An arginine on a surface loop, flanked by lysine-rich stretches, marks this site on rRNA small subunit methyltransferase H from Enterobacteriaceae. The binder is an antibody Fv. Every structure and binding effect described here comes from computation, not measurement.

Target sequence: MRDGPLDMRMDPTRGQSAAEWLQTAEEDDIAWVIKTFGEERFGKRIARAIVERNRIQPMTRTKELAEVIAAAMPVKDKHKHPATRTFQAVRIWVTVNWRR

Starting Fv: VH: QVQLVQSGAELKKPGASVKLSCKASGYTFTSYDISWVKQATGQGLEWIGEIDPLSDTTYYNEKFKGRATLTADKSTSTAYMELRSLRSEDSAVYFCARSDEDLHAFIWGTGTTVTVSS VL: DIQMTQSPSSLSASVGDRVTITCKASDHIDKLLAWYQQKPGQAPRLLISGASTLHTGVPSRFSGSGTGKDYTLTISSLQPEDFATYYCQQYTPDSDTFGGGTKVEIK

A model of the two together, with the target as the first chain:
Amino acid sequence: MRDGPLDMRMDPTRGQSAAEWLQTAEEDDIAWVIKTFGEERFGKRIARAIVERNRIQPMTRTKELAEVIAAAMPVKDKHKHPATRTFQAVRIWVTVNWRR
Amino acid sequence: QVQLVQSGAELKKPGASVKLSCKASGYTFTSYDISWVKQATGQGLEWIGEIDPLSDTTYYNEKFKGRATLTADKSTSTAYMELRSLRSEDSAVYFCARSDEDLHAFIWGTGTTVTVSS
Amino acid sequence: DIQMTQSPSSLSASVGDRVTITCKASDHIDKLLAWYQQKPGQAPRLLISGASTLHTGVPSRFSGSGTGKDYTLTISSLQPEDFATYYCQQYTPDSDTFGGGTKVEIK
């Protein structure tokens, strides 16, 4: 996965970026999004790791998020990068919510 | 103290359905998963599936897909398992168990005996 | 699914004996393994998680070890309350499966 701004919006002039949302959302809301839209069994572990990392130093790059996710997984998926489902979930959420 | 208190014994006829309950206390209900496990008389343990009460997402053992339905009610901290089209081989003790994503080690409920006979 | 082969299926032992129970996984499970004790008419009781981590309140005579596919529960000096059936469980991300159980009986 290429490194870039942690944004994921269809229109970057409107709504919250992925970085902004992950920095301000409650841990349970992040876990809910990951589990619901990503079908990721370890969504609570990942959400906890994201919140803790953002408390130390807010993430602004996709590579930073990918590294946090990979470190949070108890085992790796044999056929996929460990961050794929979480990025999918966050992208869906940011895309759906810009119309709110 | 973490406690998982299950509903009372059930006597059913073949073809019926049963809905079992599992009331959780002593912890934040949405922070952990609830798994369901079957133990037939004189047999080992067989995992049925799990539900995450936060998101209502479920994962099922393939052997039980289509017959078992797991649900949760956050307002009462209660998990449910419905098993449909009951057969005599469904006679068993059914346990709920709290699990988490770190270790998935179970803290077990009290168990519910289901007897299916004509 | 990862198959768990637990052995022996039963054993007879005396108070004070060292008891060893094994579980072999059909694939690597990265120490994602728990051990449970169950007495008749009761729910299983967690003894060990993460292959070797003793659960709170479990006597130190219980220990677990293993890596890869091969795991062991040891009771260093069997006590009267330890006569029960023991189960292993693997809990990798794809599924949970249990071993067939080991009944520990008084000799």
């Amino acid at each position: 996965m290429r490194d870039g701004p942690l944004d994921m919006r269809m229109d970057p002039t409107r709504g919250q970026s992925a970085a902004e949302w992950l920095q301000t959302a409650e841990e349970d809301d992040i876990a809910w999004v990951i589990k619901t839209f990503g079908e990721e069994r370890f969504g609570k572990r990942i959400a906890r790791a994201i919140v803790e990392r953002n408390r130390i130093q807010p993430m602004t790059r996709t590579k930073e998020l990918a590294e946090v996710i990979a470190a949070a997984m108890p085992v790796k998926d044999k056929h996929k990068h460990p961050a794929t489902r979480t990025f999918q979930a966050v992208r869906i959420w940011v895309t759906v919510n810009w119309r709110r | 103290q973490v406690q998982l208190v299950q509903s009372g014994a059930e006597l059913k006829k073949p073809g019926a359905s049963v809905k079992l309950s599992c009331k959780a206390s002593g912890y934040t209900f949405t922070s952990y998963d609830i798994s369901w496990v079957k133990q037939a008389t004189g047999q080992g343990l067989e995992w049925i599936g799990e539900i995450d009460p936060l998101s209502d997402t479920t994962y099922y053992n393939e052997k039980f897909k289509g017959r078992a339905t797991l649900t949760a009610d956050k307002s009462t901290s209660t998990a449910y398992m419905e098993l449909r089209s009951l057969r005599s081989e469904d006679s068993a003790v059914y346990f709920c168990a709290r699990s988490d994503e770190d270790l998935h080690a179970f803290i077990w409920g009290t168990g519910t005996t289901v007897t299916v006979s004509s | 699914d990862i198959q768990m082969t637990q052995s022996p299926s039963s054993l007879s032992a005396s108070v004070g004996d060292r008891v060893t129970i094994t579980c072999k996984a059909s694939d690597h499970i990265d120490k994602l393994l728990a051990w449970y004790q169950q007495k008749p008419g009761q729910a299983p009781r967690l003894l060990i998680s993460g292959a070797s981590t003793l659960h709170t309140g479990v006597p130190s005579r219980f220990s677990g070890s293993g890596t890869g596919k091969d795991y062991t529960l040891t009771i260093s000096s069997l006590q009267p309350e330890d006569f029960a059936t023991y189960y292993c469980q693997q809990y990798t991300p794809d599924s949970d499966t249990f071993g067939g159980g080991t009944k520990v009986e008084i000799k």

Numbering is sequential along each chain, not an antibody scheme. Binder residues are labelled heavy or light; all others belong to the target.

That loop arginine is Arg41, and at the start it forms salt bridges with heavy Glu50 and light Asp96. Heavy Asp33 and Asp52 pair with the helical Lys35 and Lys44, heavy CDR-H3 reaches Arg45 and Arg48, and the light chain meets the loop around Val75. Each design is built on the current lead and compared with it.

Heavy T30R, in CDR-H1, is predicted to bind more tightly. The threonine offers only a backbone hydrogen bond to Lys44. Arginine keeps that bond and adds a salt bridge to Asp28, an acidic spot on a mostly basic surface. That new pairing is the likely source of the gain, and the mutation is carried forward.

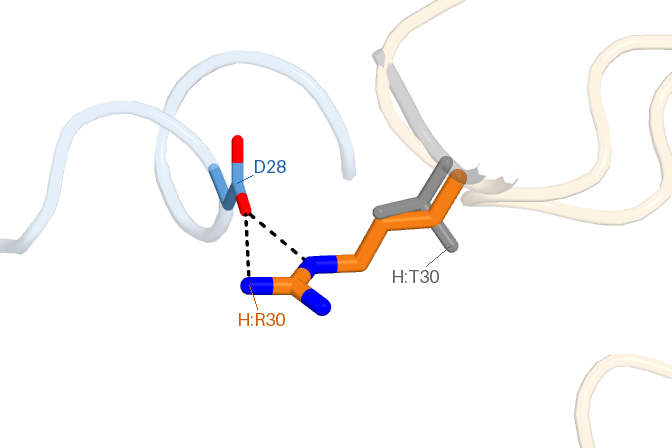
Heavy T30R beside Asp28, with the old side chain in gray, the new one in orange and target residues in blue. Throughout, dashed lines are the polar contacts of just the one model drawn; the text follows the consensus of the predictions, so the two can differ.

Combining heavy D52A, S55R and D102E is computed to be strongly unfavorable. No reliable pose emerges, so the new contacts are unknown. In the lead, heavy Asp52 bridges Lys35 and Lys44, heavy Ser55 sits near Trp32 and Lys35, and heavy Asp102 pairs with Arg45 and Arg48. Removing an acid while adding a positive charge near those lysines plausibly explains the result.

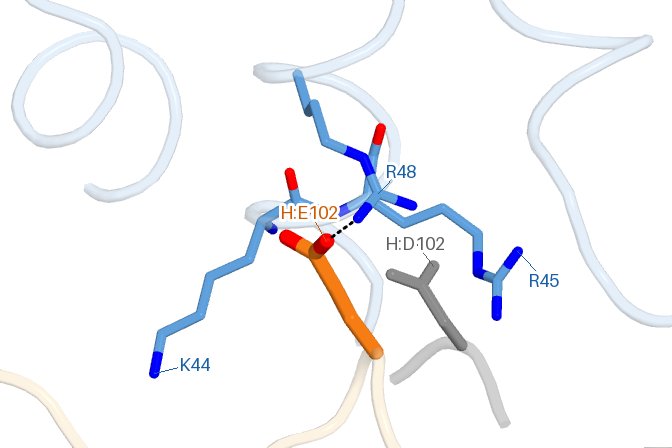
Heavy D102E, shown with Lys44, Arg45 and Arg48.

With heavy E50S, L54D and Y59F, all in CDR-H2, predicted binding is sharply reduced. Heavy Ser50 cannot replace the salt bridge to Arg41, and heavy Asp54 abandons leucine's packing against Asp28, Ala31 and Lys44. Heavy Phe59 still lies against the Arg41 loop but lacks the hydroxyl that bonded to its backbone. Heavy Asp33 also loses Lys44. Any of these losses could contribute.

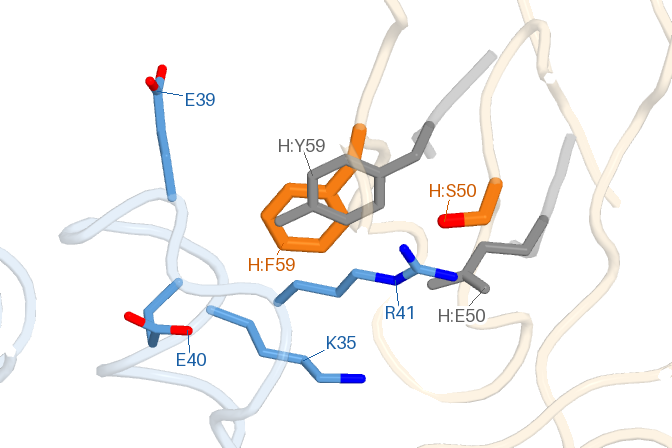
Heavy Y59F and E50S near Lys35, Glu39, Glu40 and Arg41.

Heavy E101I underperforms in silico. This CDR-H3 glutamate pairs with Lys35 and hydrogen bonds to the backbone from Gly43 to Arg45. Isoleucine has no polar group for either job and only rests against Lys44, while neighboring heavy Asp102 loses its bridge to Arg45. In this setting, the packing apparently does not repay the lost polar contacts.

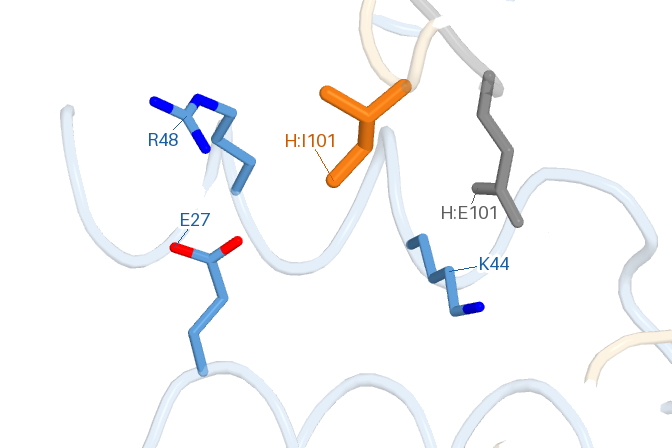
Heavy E101I with Glu27, Lys44 and Arg48, the old binder overlaid on the new pose.

Predicted binding is improved by heavy D102E and A105M together with light L32A and Y91W. In CDR-L3, light Trp91 packs against Phe42 and Pro74, where tyrosine made no lasting contact. Light Ala32 withdraws from Pro74 and Val75, perhaps making room for the larger ring. Heavy Glu102 keeps the Arg48 salt bridge and now holds Arg45 by a backbone hydrogen bond, while heavy Met105 stays off the target. No single mutation can be credited, and all four enter the lead.

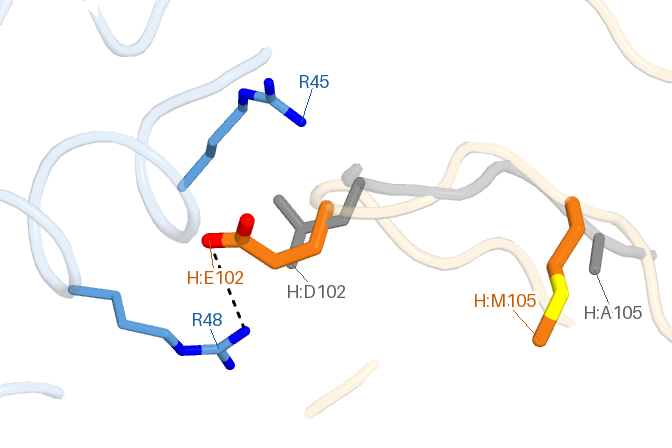
Heavy D102E and A105M, with Arg45 and Arg48.

On this new background, heavy E101I is predicted to bind more weakly. Isoleucine packs against Phe42 and Arg45 and keeps a main-chain hydrogen bond to Arg45, but the Lys35 salt bridge and the side-chain bonds to the target backbone disappear. Light Trp91 also slips off Pro74. As a lone change, removing this carboxylate again seems to cost more than it returns.

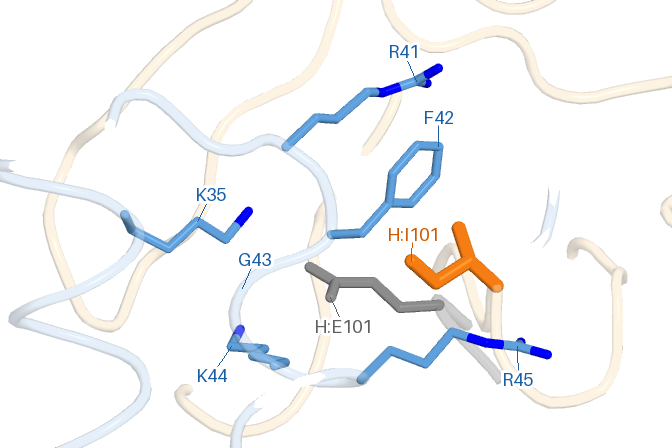
Heavy E101I beside Lys35 and the stretch from Arg41 to Arg45.

The design carrying heavy S31F, D33E and E101D underperforms badly in silico. Heavy Phe31 keeps the backbone bond to Lys44, and heavy Glu33 keeps both lysine partners. The shorter heavy Asp101 still bonds to the target backbone but no longer reaches Lys35, and heavy Leu54 lifts away from Asp28 and Ala31. Preserving charge evidently does not guarantee the same fit, though these contacts only partly explain so large a drop.

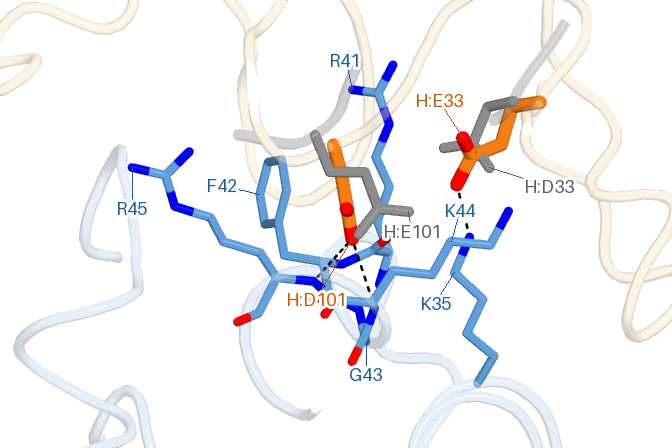
Heavy E101D and D33E, with Lys35 and residues Arg41 through Arg45.

Heavy Y32G leaves predicted binding essentially unchanged. Both tyrosine and glycine only graze Lys44 from this CDR-H1 position, so the ring appears to add little to the interface. Heavy Asp52 loses some packing on Lys44 without an evident penalty. The lead keeps its tyrosine.

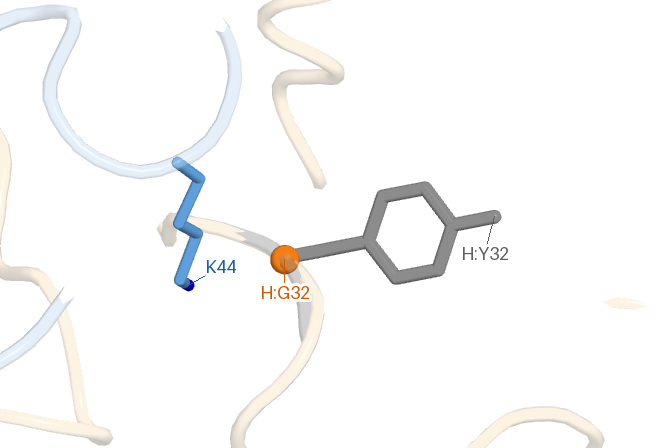
Heavy Y32G next to Lys44.

Heavy L54R with light D27Y and S95D is computed to be unfavorable. Heavy Arg54 gains a salt bridge to Asp29 and contacts with Asp28 and Trp32, but gives up leucine's fit against Ala31 and Lys44. Light Tyr27 turns a salt bridge with Lys78 into simple packing, and light Asp95 keeps the existing backbone bond to Arg41. Heavy Arg30 also loses its bond to Lys44, so the new ion pair may be outweighed by what is disturbed.

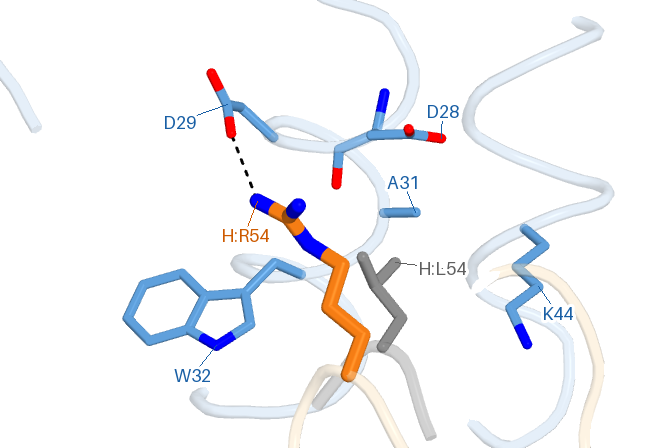
Heavy L54R among Asp28, Asp29, Ala31, Trp32 and Lys44.

Together, heavy E101I, heavy F106D and light I29R outperform the current lead in silico. Heavy Ile101 trades glutamate's polar contacts for packing along Lys44, Arg45 and Arg48, and heavy Leu103 now settles against Arg41 and Phe42. Heavy Asp106 has no stable target contact, and light Arg29 only brushes Val75 and Lys76. Since the isoleucine was unfavorable alone, one or both companions probably make the difference, perhaps by repositioning CDR-H3. All three are kept.

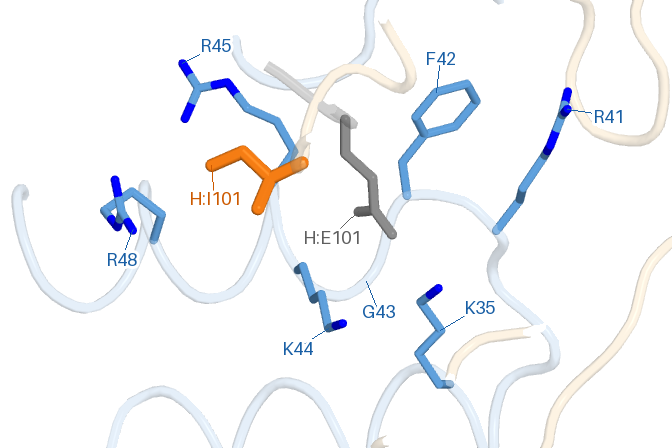
Heavy E101I with Lys35, Arg41 through Arg45, and Arg48.

Predicted binding is greatly reduced by heavy E50Q, D52H and I101W. Heavy Gln50 holds Arg41 by a hydrogen bond in place of a salt bridge, and heavy His52 touches Lys35 without pairing with either lysine. Heavy Trp101 reaches the same residues as isoleucine did. Heavy Arg30 and Asp33 lose salt bridges too, which suggests that neutralizing the CDR-H2 acids unsettles the wider network.

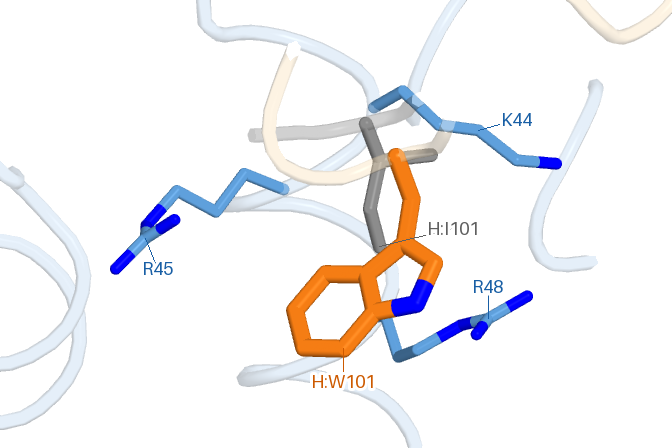
Heavy I101W against Lys44, Arg45 and Arg48.

Heavy Y59K, I101T and E102S give a design that is predicted to bind more tightly. Heavy Lys59 retains tyrosine's packing on Arg41 and its bond to the Glu39 backbone, although it brings a like charge near Arg85. Heavy Thr101 still packs on Lys44 and Arg45, and heavy Ser102 replaces a salt bridge to Arg45 with a hydrogen bond. Elsewhere, light Asp94 gains a salt bridge to Arg85, which may offset the repulsion. The set becomes the current lead.

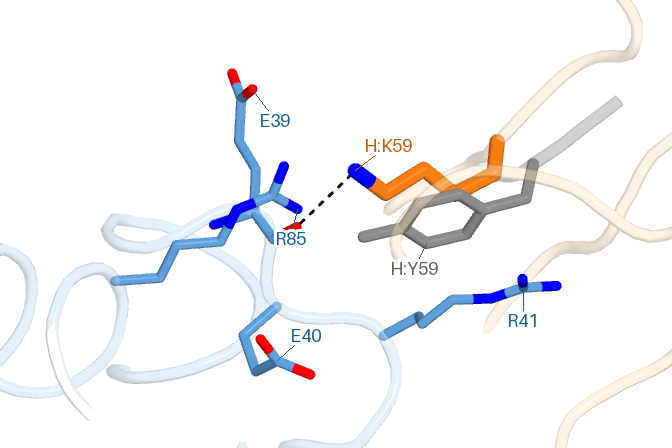
Heavy Y59K with Glu39, Glu40, Arg41 and Arg85.

For heavy Y32L plus light D94S and D96E, predicted binding is reduced. Light Ser94 forfeits the Arg85 salt bridge, whereas light Glu96 maintains the one to Arg41. Heavy Leu32 stays peripheral, at a position that has already tolerated glycine. The missing acid near Arg85 is the most likely cause, though it is not tested alone.

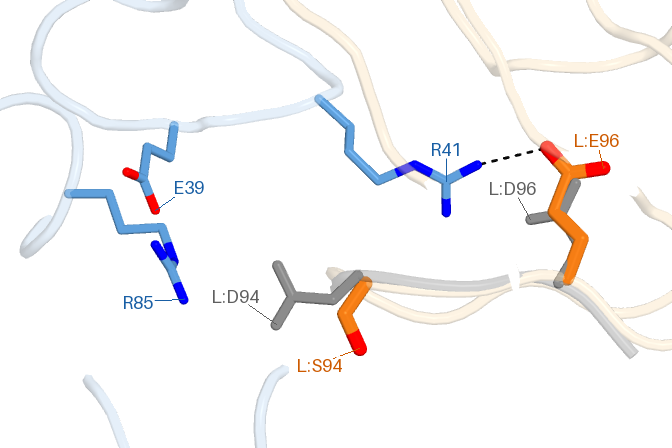
Light D94S and D96E near Glu39, Arg41 and Arg85.

A design with heavy S31W, heavy S55E and light P93K is predicted to bind far more weakly. The pose moves, and none of the new side chains holds a contact. Heavy Ser55 had packed on Trp32 and light Pro93 on Val75 and Asp77; heavy Leu54 also loses Ala31 and Lys44. Large or charged replacements may fit poorly where compact residues lie close to the target.

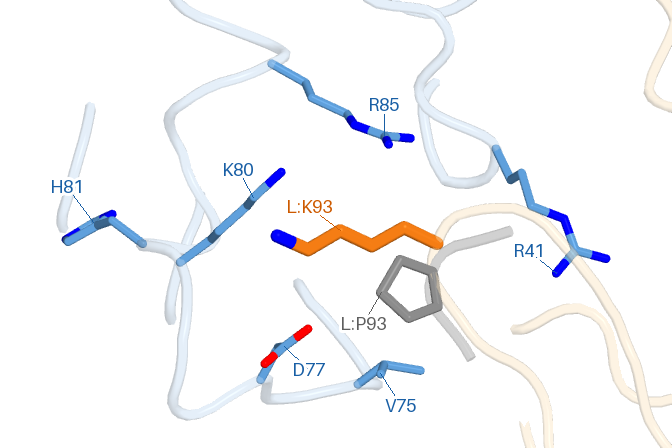
Light P93K with Arg41, Val75, Asp77, Lys80, His81 and Arg85.

Heavy T101D with light H55Q and W91Y is computed to be highly unfavorable. Heavy Asp101 gains salt bridges to Lys35 and Arg45, but heavy Ser102 swings from Arg45 to Arg41 and heavy Leu103 loses its packing there. Light position 55 stays off the target, and light position 91 only skims it with either ring. The contacts do not readily explain the size of the drop, and added salt bridges are no assurance of a better prediction.

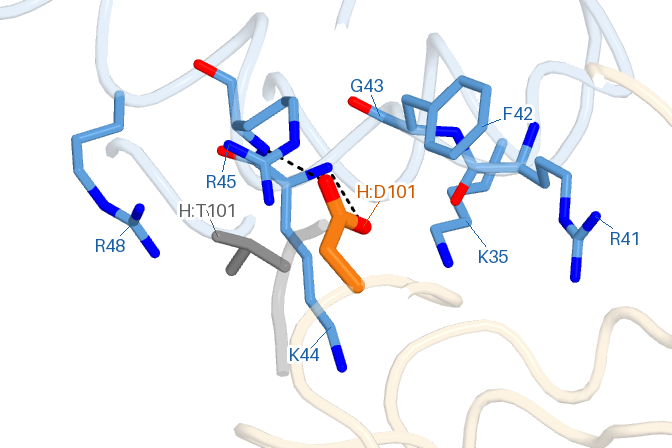
Heavy T101D beside Lys35, Arg41 through Arg45, and Arg48.

Heavy E50S, light A32G and light T92S together underperform in silico. Heavy Ser50 again gives up the Arg41 salt bridge. Light Ser92 preserves its backbone bond to Arg41, and light Gly32 gains a main-chain bond with Pro74, but light Pro93 comes away from Val75. The lost acid is a reasonable suspect, since every design that removes it fares worse.

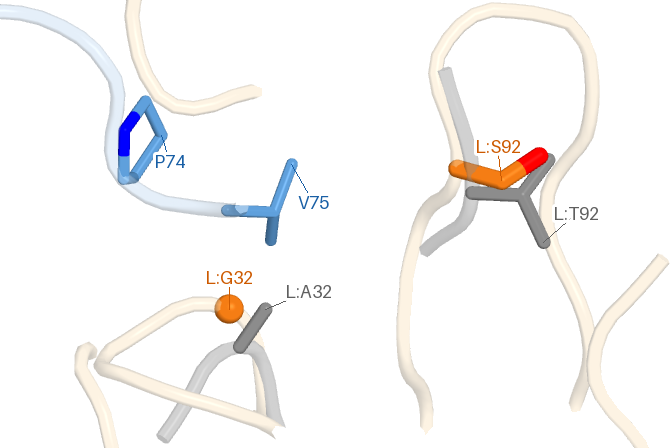
Light A32G and T92S, with Pro74 and Val75.

Predicted binding is severely reduced with heavy R30F, S31Y and S102P plus light D96Y. No trustworthy pose is found, so only the old contacts can guide an explanation. These mutations remove the side chains that pair with Asp28, Arg45 and Arg41, and put a bulky ring beside Lys44. Losing anchors across the site at once probably accounts for the outcome.

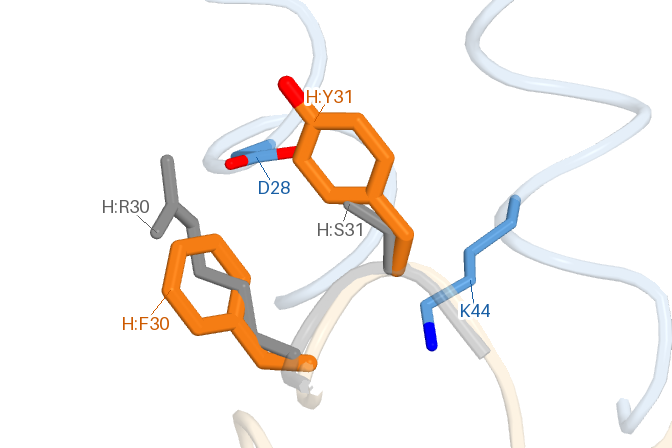
Heavy S31Y and R30F with Asp28 and Lys44, the variant overlaid on the earlier design's pose.

The best design overall carries heavy T30R, Y59K, E101T, D102S, A105M and F106D, with light I29R, L32A and Y91W. It is predicted to bind much more tightly than the starting Fv, with a confidently modelled interface.

Final Fv: VH: QVQLVQSGAELKKPGASVKLSCKASGYTFRSYDISWVKQATGQGLEWIGEIDPLSDTTKYNEKFKGRATLTADKSTSTAYMELRSLRSEDSAVYFCARSDTSLHMDIWGTGTTVTVSS VL: DIQMTQSPSSLSASVGDRVTITCKASDHRDKALAWYQQKPGQAPRLLISGASTLHTGVPSRFSGSGTGKDYTLTISSLQPEDFATYYCQQWTPDSDTFGGGTKVEIK

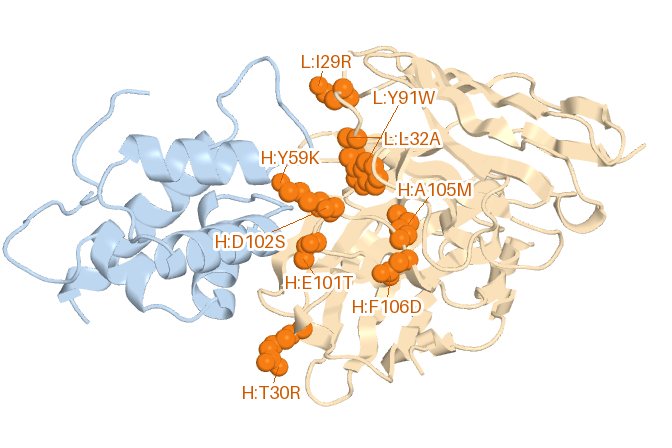
The final complex, with the target in pale blue, the binder in pale orange and side chains that differ from the start as orange spheres.

The predictions favor a binder that meets this target's basic residues with well-placed acids: heavy Asp33 and Asp52 for Lys35 and Lys44, heavy Glu50 and light Asp96 for Arg41, and light Asp94 for Arg85. Backbone bonds from light Thr92 and Ser95 further secure Arg41. At Asp28 the preference reverses, and heavy Arg30 provides the only gain traced to a single mutation.

Around those charges, the models favor modestly sized packing residues: heavy Leu54 on Ala31 and Lys44, heavy Ser55 on Trp32, heavy Leu103 on Arg41 and Phe42, and light Pro93 on Val75. Heavy positions 101 and 102 depend on context, with small polar threonine and serine serving in the best design.

The changes to avoid, judging mostly from combined mutations, are removing the acids at heavy 50 and 52, placing aromatics at heavy 31, charging heavy 54 or 55, and putting aspartate at heavy 101. A new salt bridge is most promising in these predictions when it leaves the surrounding contacts intact.